Client: The target is an addiction module antidote protein of the HigA family, from Gammaproteobacteria, possibly just one domain of it. The binder is a nanobody.

Target sequence: MAMYNPPHPGEVIKEDILKPLGLSVAEAAQHLGVNKEILFHLLNEECALTPEMAYRLSLVFKPSSESWLRQQAAYDIWQIKQHASEIHVIPLNKYAHLNLKQPSHELRHG

Starting nanobody: QVQLVESGGGLVQVGGSLRLSCVVSGSTSNAYIIGWYRQAPGKRREMVADISDIGKTKYAGSVKGRFTISRDNAKKTSYLQMNNVKPEDTGVYYCRLLGFNSYWGQGTQVTVSS

Here is the predicted structure of the unmutated complex.
Amino acid sequence: MAMYNPPHPGEVIKEDILKPLGLSVAEAAQHLGVNKEILFHLLNEECALTPEMAYRLSLVFKPSSESWLRQQAAYDIWQIKQHASEIHVIPLNKYAHLNLKQPSHELRHG
Amino acid sequence: QVQLVESGGGLVQVGGSLRLSCVVSGSTSNAYIIGWYRQAPGKRREMVADISDIGKTKYAGSVKGRFTISRDNAKKTSYLQMNNVKPEDTGVYYCRLLGFNSYWGQGTQVTVSS
Repeated sequence: MAMYNPPHPGEVIKEDILKPLGLSVAEAAQHLGVNKEILFHLLNEECALTPEMAYRLSLVFKPSSESWLRQQAAYDIWQIKQHASEIHVIPLNKYAHLNLKQPSHELRHG
Repeated sequence: QVQLVESGGGLVQVGGSLRLSCVVSGSTSNAYIIGWYRQAPGKRREMVADISDIGKTKYAGSVKGRFTISRDNAKKTSYLQMNNVKPEDTGVYYCRLLGFNSYWGQGTQVTVSS
């Protein structure tokens, strides 16, 4: 099944990493080598998880940087779908016979 | 090296409008939040507005409804539109880039004359 309403990566970090490890925002920022203020914004879902943050997370904690980026992409696509009526495209009807495969990986549910 | 250059400051009459620009140059792959701060003589620097890479905005109560922050990620530029300015808006306005590191511009003076 397709992922429905996936959580923002900030929620995943907070619930799956910081809370189980008993880490404060300040302690996590120290381990990640980032300003605690920007980490706080990420955890409050006020900014996106970038490739460099994903890589830092993978070095300090176990999930791969690719896993984090897939989570961010799934969240972004879901947010875009909530405003689909504002997106206007011109479909290629004469190419409707093409069988374009979907990616076959699973994403974390929100 | 990340550098921030503010422009658009100057003299503006009470009730008038002014638009500040902040151009970011250098490597900015981690520029998540661009903000505007101001410092009046004898006061500490205070946040005016900021905007995240996903378009989320925050404003100081004293400017809400009068100022609008925006950003153009393609041009690496943030704008602060200052409408209905008041004498208390006088000060040096600083652009801030908050990512893994924090960077400040050198500031641009805004003076509101009565």

Where do they meet?

Consultant: The site spans target residues G33 to R56, mixing helices and loops. It offers nonpolar surface at V34, I38 and C47, several glutamates, and backbone groups available for hydrogen bonds. Numbering runs sequentially along each chain, with no antibody scheme. All structures and binding outcomes here are computed, not measured.

Client: The first candidate changes the nanobody's Y to M at position 32, D to W at position 50, and F to P at position 100. How does it fare?

Consultant: It is predicted to impair binding. Originally, Y32 in CDR1 lies against target I38, C47 and T50, hydrogen-bonding to T50, while F100 in CDR3 covers target V34, E52, M53 and R56. D50 in CDR2 has no consistent partner. The candidate cannot be placed reliably, so the cause is unclear. The starting design remains the parent, the best so far on which substitutions are made.

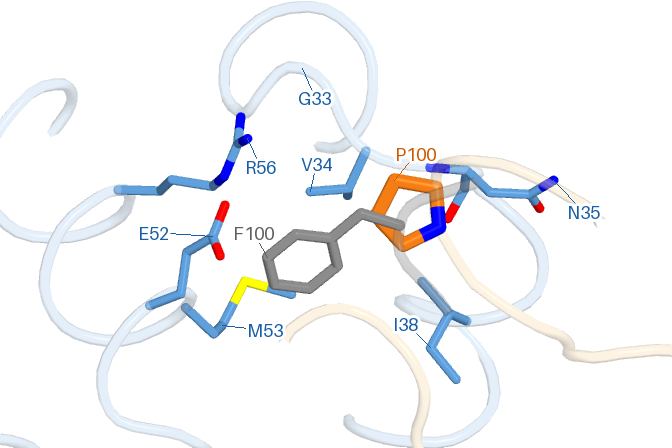
F to P at position 100, overlaid on the parent's pose near target V34, M53 and R56, with the old side chain gray, the new orange and target residues blue. Only one of the repeated predictions is pictured each time, with dashes for its possible hydrogen bonds; the description keeps to bonds found in a majority of the models.

Client: What about Y to M at position 32, D to N at position 53, and F to P at position 100?

Consultant: This is predicted to improve binding greatly, and it becomes the parent. M32 keeps the tyrosine's nonpolar contacts without its hydrogen bond. In CDR2, N53 retains a hydrogen bond to the target's A48 backbone and now also rests against that residue, while S52 gains contact with target C47. P100 gives up target M53 but preserves a backbone-to-backbone hydrogen bond with target N35.

Proline may stiffen CDR3, and a neutral amide may suit an acidic neighborhood better than aspartate. Neither effect is isolated, and the same M32 and P100 appear in the weaker first candidate.

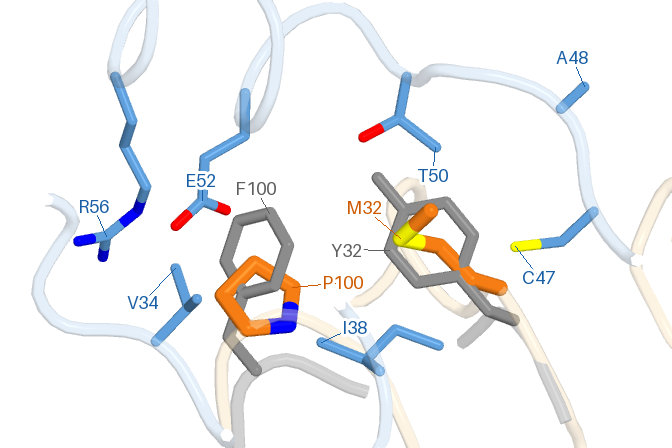
F to P at position 100 and Y to M at position 32, near target V34, I38, C47 and T50.

Client: And S to Y at position 52, N to M at position 53, and L to D at position 98?

Consultant: The complex is predicted to be strongly destabilized, with no dependable arrangement. The parent's S52 and N53 hydrogen-bond to the target backbone at E46 and A48, and its L98 lies across target N35, E37 and I38. Bulkier residues could disrupt those bonds, and D98 could repel E37.

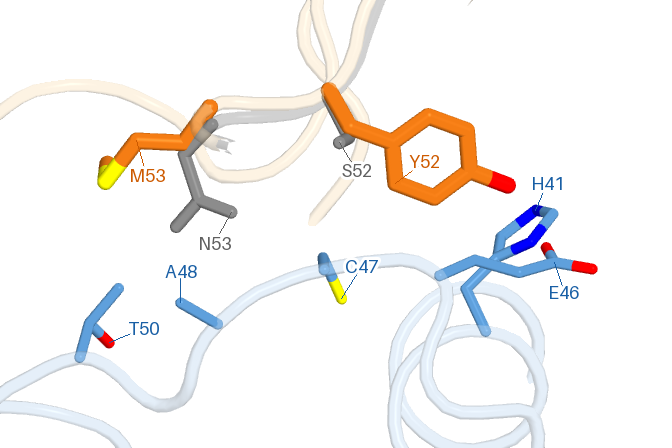
N to M at position 53 and S to Y at position 52, overlaid on the parent's pose beside target E46, C47 and A48.

Client: Suppose we take N to D at position 53, I to E at position 54, and G to D at position 99?

Consultant: By the model, that is far less likely to bind, and its position is unresolved. The parent's I54 covers target E46, C47 and A48, while G99 grazes target N35 and I38. Adding acids near the target's glutamates plausibly costs both charge repulsion and nonpolar contact.

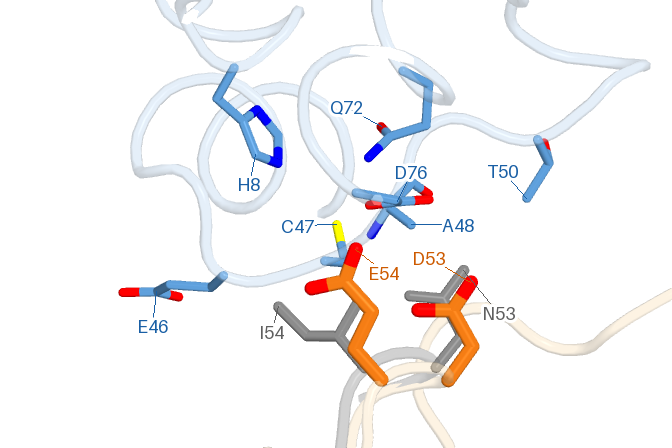
I to E at position 54 and N to D at position 53, superimposed on the parent's pose near target E46, C47 and A48.

Client: How about N to S at position 30, K to H at position 56, and P to K at position 100?

Consultant: Predicted binding falls sharply. In the parent, N30 hydrogen-bonds to target E52, K56 leans on target E46, and P100 meets target V34, E52 and R56. No trustworthy pose emerges, though a lysine near R56 might be repelled.

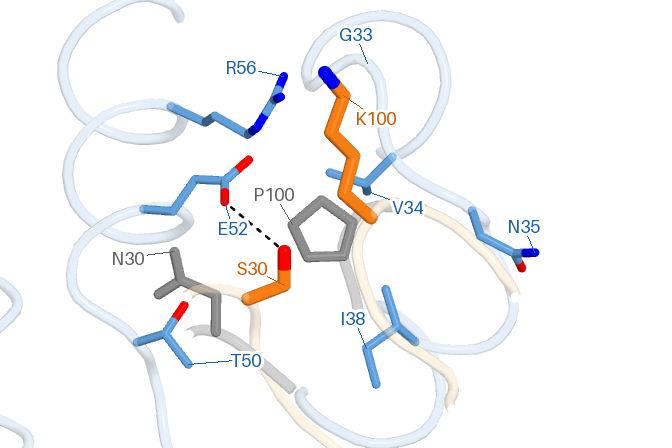
P to K at position 100 and N to S at position 30, near target V34, E52 and R56.

Client: What do M to Y at position 32 and I to R at position 54 do?

Consultant: They are predicted to impair binding severely, leaving the new contacts uncertain. Tyrosine fits against target I38, C47 and T50 in the starting design, so suspicion leans toward arginine, which may match I54's surface poorly despite target E46 nearby. The pair cannot be separated, though.

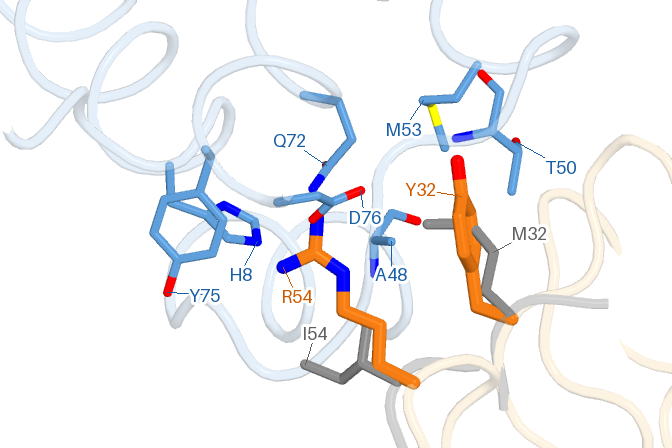
M to Y at position 32 and I to R at position 54, overlaid on the parent's pose near target A48, T50 and D76.

Client: And N to D at position 30 with S to A at position 52?

Consultant: Predicted binding is essentially unchanged, so the parent stays. D30 leaves target E52 and rests on target T50. A52 loses the hydrogen bond to the target's E46 backbone but still touches C47. Both lost bonds seem dispensable here, so small size may matter more than a hydroxyl at position 52.

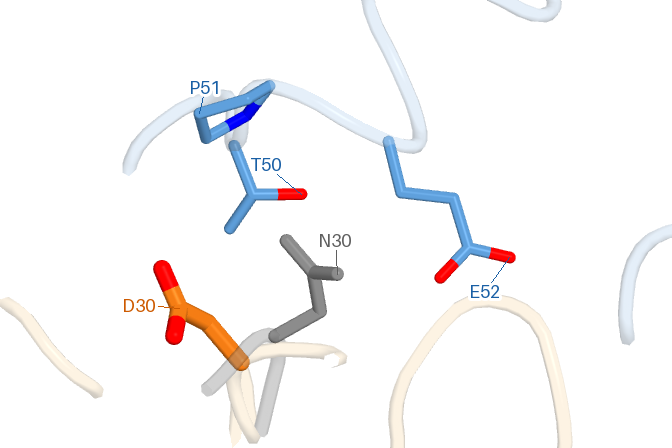
N to D at position 30 beside target T50, P51 and E52.

Client: What happens with I to V at position 33 and S to P at position 102?

Consultant: The model makes this much less likely to bind and finds no settled placement. The parent's I33 touches target I38 and H41, and valine has less reach. S102 only brushes target N35, but proline could distort CDR3.

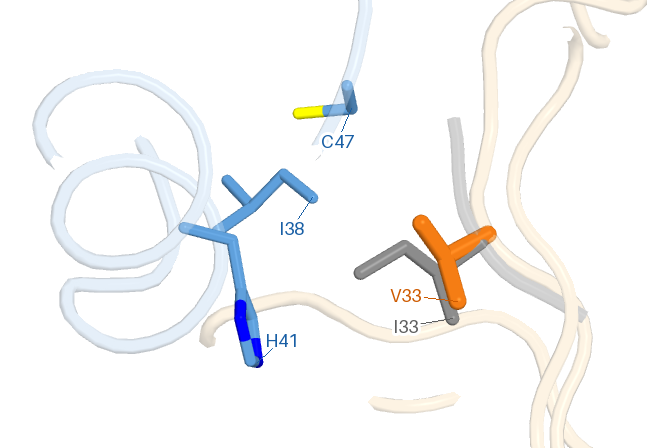
I to V at position 33, set on the parent's pose near target I38, H41 and C47.

Client: Take N to Q at position 53, L to I at position 98, and P to K at position 100.

Consultant: That is predicted to destabilize the complex greatly, and the interface is undefined. A longer amide could miss the target's A48 backbone, and isoleucine's earlier branch could fit target I38 poorly. K100 also recurs from another weak candidate, again with other substitutions.

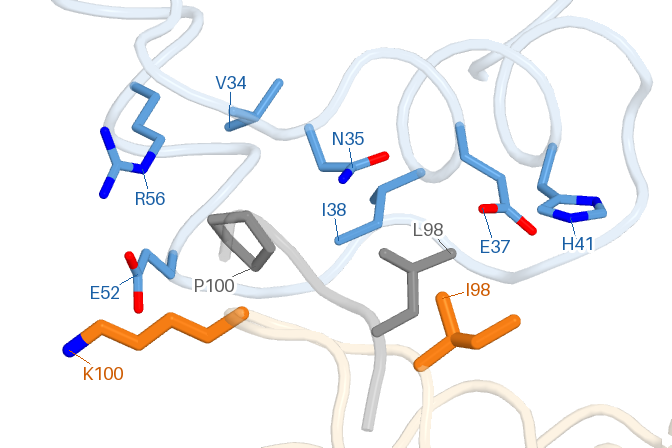
P to K at position 100 and L to I at position 98, near target V34, N35, E37 and I38.

Client: What of R to K at position 96 and L to F at position 98?

Consultant: A large loss of binding is predicted. K96 keeps arginine's salt bridge to target E37, but F98 touches only E37, losing leucine's contacts with target N35 and I38. The nanobody's S102 gains a hydrogen bond to N35, while N30 loses its bond to target E52 and P100 leaves target V34. The ring may be displacing the loop.

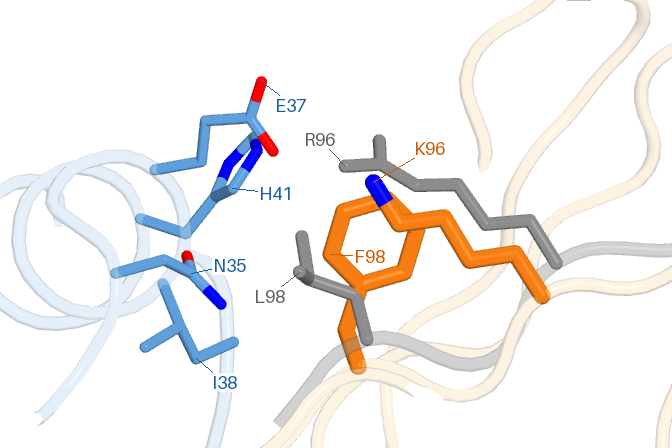
L to F at position 98 and R to K at position 96, beside target N35, E37 and I38.

Client: And I to L at position 33 with S to K at position 102?

Consultant: This is far less likely to bind, by the model. Leucine changes the shape presented to target I38 and H41, and lysine adds length and charge near target N35. Without a reliable structure, contacts cannot explain the drop.

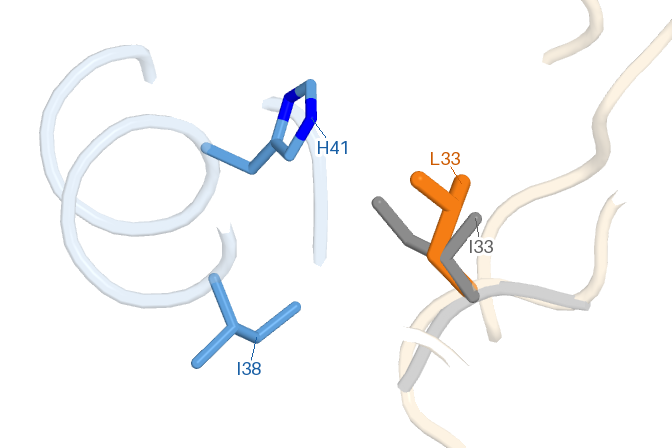
I to L at position 33, overlaid on the parent's pose beside target I38 and H41.

Client: How do D to W at position 50 and R to H at position 96 fare?

Consultant: They are predicted to stabilize the complex, and this becomes the parent. W50 lies against target H41 and E46, where aspartate made no lasting contact. H96 loses the salt bridge to target E37. The nanobody's K58 also loses its salt bridge to E46, and I33 leaves target I38.

The broad ring, and removing an acid near E46, may outweigh those losses. But H96 could contribute too, and W50 appears in the weaker first candidate, so context seems to matter.

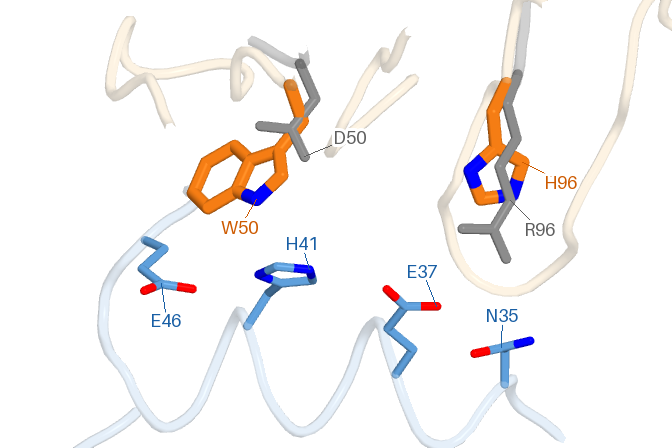
D to W at position 50 and R to H at position 96, near target E37, H41 and E46.

Client: What about W to P at position 50, S to K at position 52, and N to S at position 53?

Consultant: Binding is predicted to suffer heavily, with no clear docking. Proline removes the ring against target H41 and may distort the strand. Lysine could crowd target C47, and serine may fall short of the target's A48 backbone.

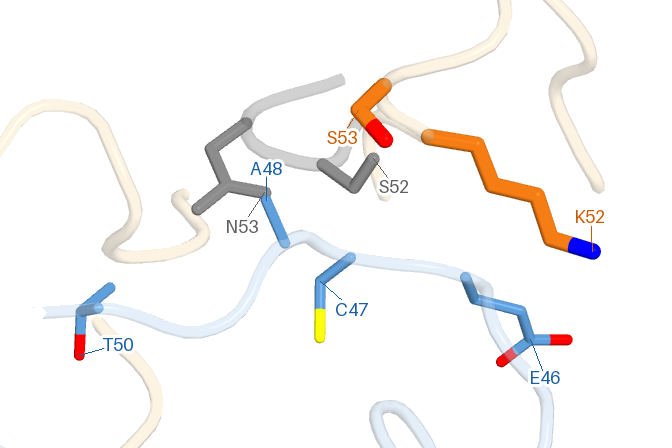
S to K at position 52 and N to S at position 53, superimposed on the parent's pose near target E46, C47 and A48.

Client: And N to I at position 53, K to N at position 56, and L to N at position 98?

Consultant: The prediction is a much less stable complex of uncertain geometry. Isoleucine's side chain cannot hydrogen-bond to target A48. The parent's K56 now bonds to the target's E45 backbone, which asparagine may not reach, and N98 puts a polar group beside target I38.

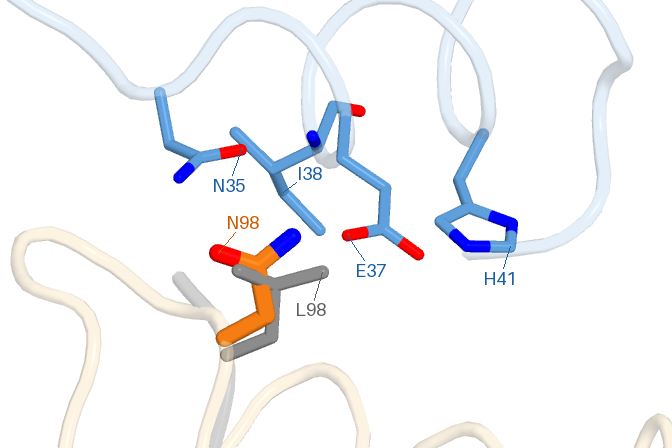
L to N at position 98, overlaid on the parent's pose near target N35, E37 and I38.

Client: Consider N to V at position 53, K to N at position 56, and G to Y at position 99.

Consultant: The model finds it far less likely to bind and cannot position it firmly. The same CDR2 bonds to target A48 and E45 are at risk, and tyrosine may crowd the spot where glycine skims target N35 and I38.

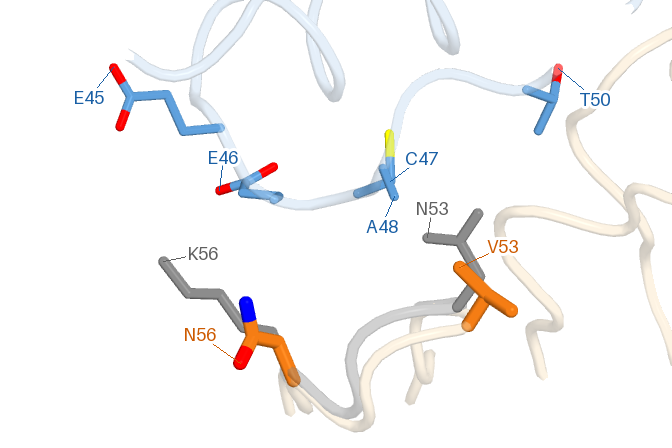
K to N at position 56 and N to V at position 53, set on the parent's pose beside target E45 through A48.

Client: What follows from M to H at position 32, I to N at position 54, and G to L at position 99?

Consultant: Binding is predicted to be greatly impaired. H32 keeps methionine's contacts, adding target M53 and a hydrogen bond to the target's A48 backbone. However, N54 retains only target C47, and L99 just grazes target E52. P100 gains target I38 but loses its backbone bond to N35. The losses apparently outweigh the gains.

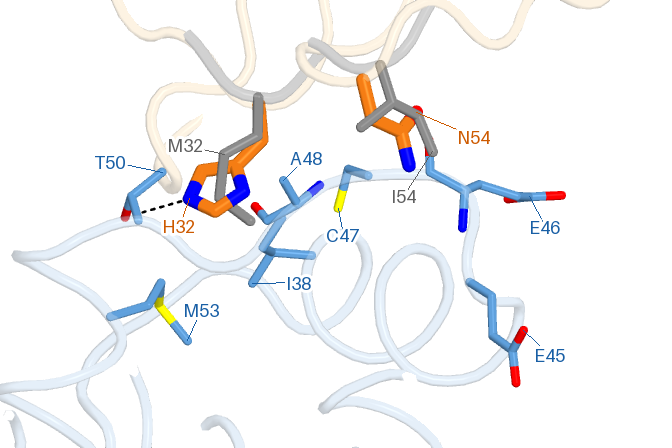
M to H at position 32 and I to N at position 54, near target I38, C47, A48 and M53.

Client: And W to F at position 50 with G to Y at position 99?

Consultant: These are predicted to destabilize the complex markedly, with no credible pose. Phenylalanine offers less surface to target H41 and E46. Every replacement of G99 so far accompanies a large drop, suggesting that CDR3 needs glycine's size or flexibility, though none comes alone.

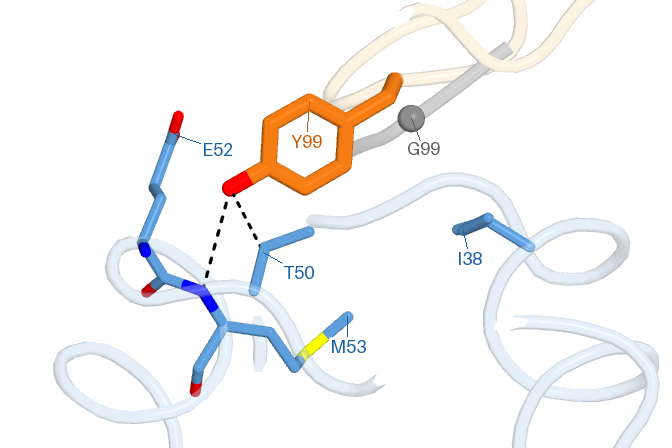
G to Y at position 99 near target I38, T50, E52 and M53.

Client: What about S to N at position 52, I to S at position 54, and L to F at position 98?

Consultant: This is much less likely to bind, by the model, and its contacts are unresolved. N52 adds bulk beside target C47, S54 removes nonpolar cover from target E46 through A48, and F98 may again lose target I38.

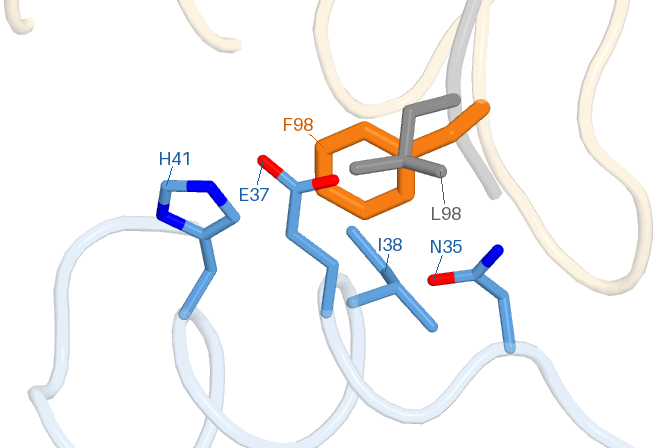
L to F at position 98, overlaid on the parent's pose near target N35, E37 and I38.

Client: Which design is best overall?

Consultant: The one carrying M32, W50, N53, H96 and P100. It is predicted to bind far better than the start, with moderate confidence in its interface.

Final nanobody: QVQLVESGGGLVQVGGSLRLSCVVSGSTSNAMIIGWYRQAPGKRREMVAWISNIGKTKYAGSVKGRFTISRDNAKKTSYLQMNNVKPEDTGVYYCHLLGPNSYWGQGTQVTVSS

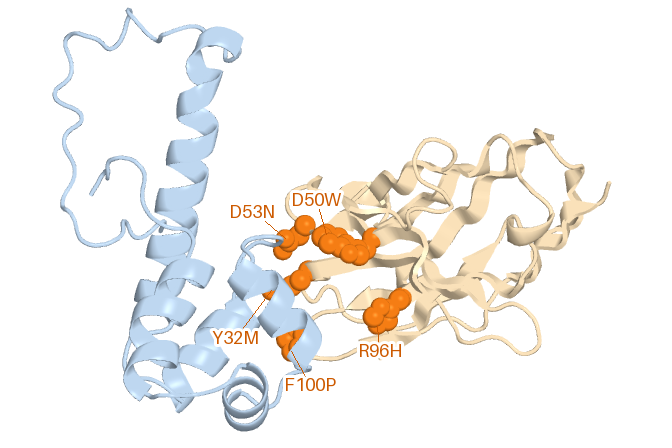
The whole final complex, with the target pale blue, the binder pale orange and side chains that differ from the start as orange spheres.

Client: So what does this target want from a binder?

Consultant: The predictions favor close nonpolar contact supported by hydrogen bonds to the target's backbone, although grouped substitutions make each preference an inference. Target I38 suits the binder's flexible M32 and branched L98, while target H41 suits I33 and the broad ring of W50. Along target E45 to A48, the favored binder residues are a small one at 52, a neutral amide of asparagine's length at 53, nonpolar isoleucine at 54 and a long lysine at 56. In CDR3, G99 and P100 go with a loop that meets target V34 and bonds to the N35 backbone.

The predictions disfavor bulk at binder positions 52 and 99, polar or charged residues at 54, reshaping L98, lysine at 100, and clusters of added acids. The starting salt bridges to target E37 and E46 appear expendable.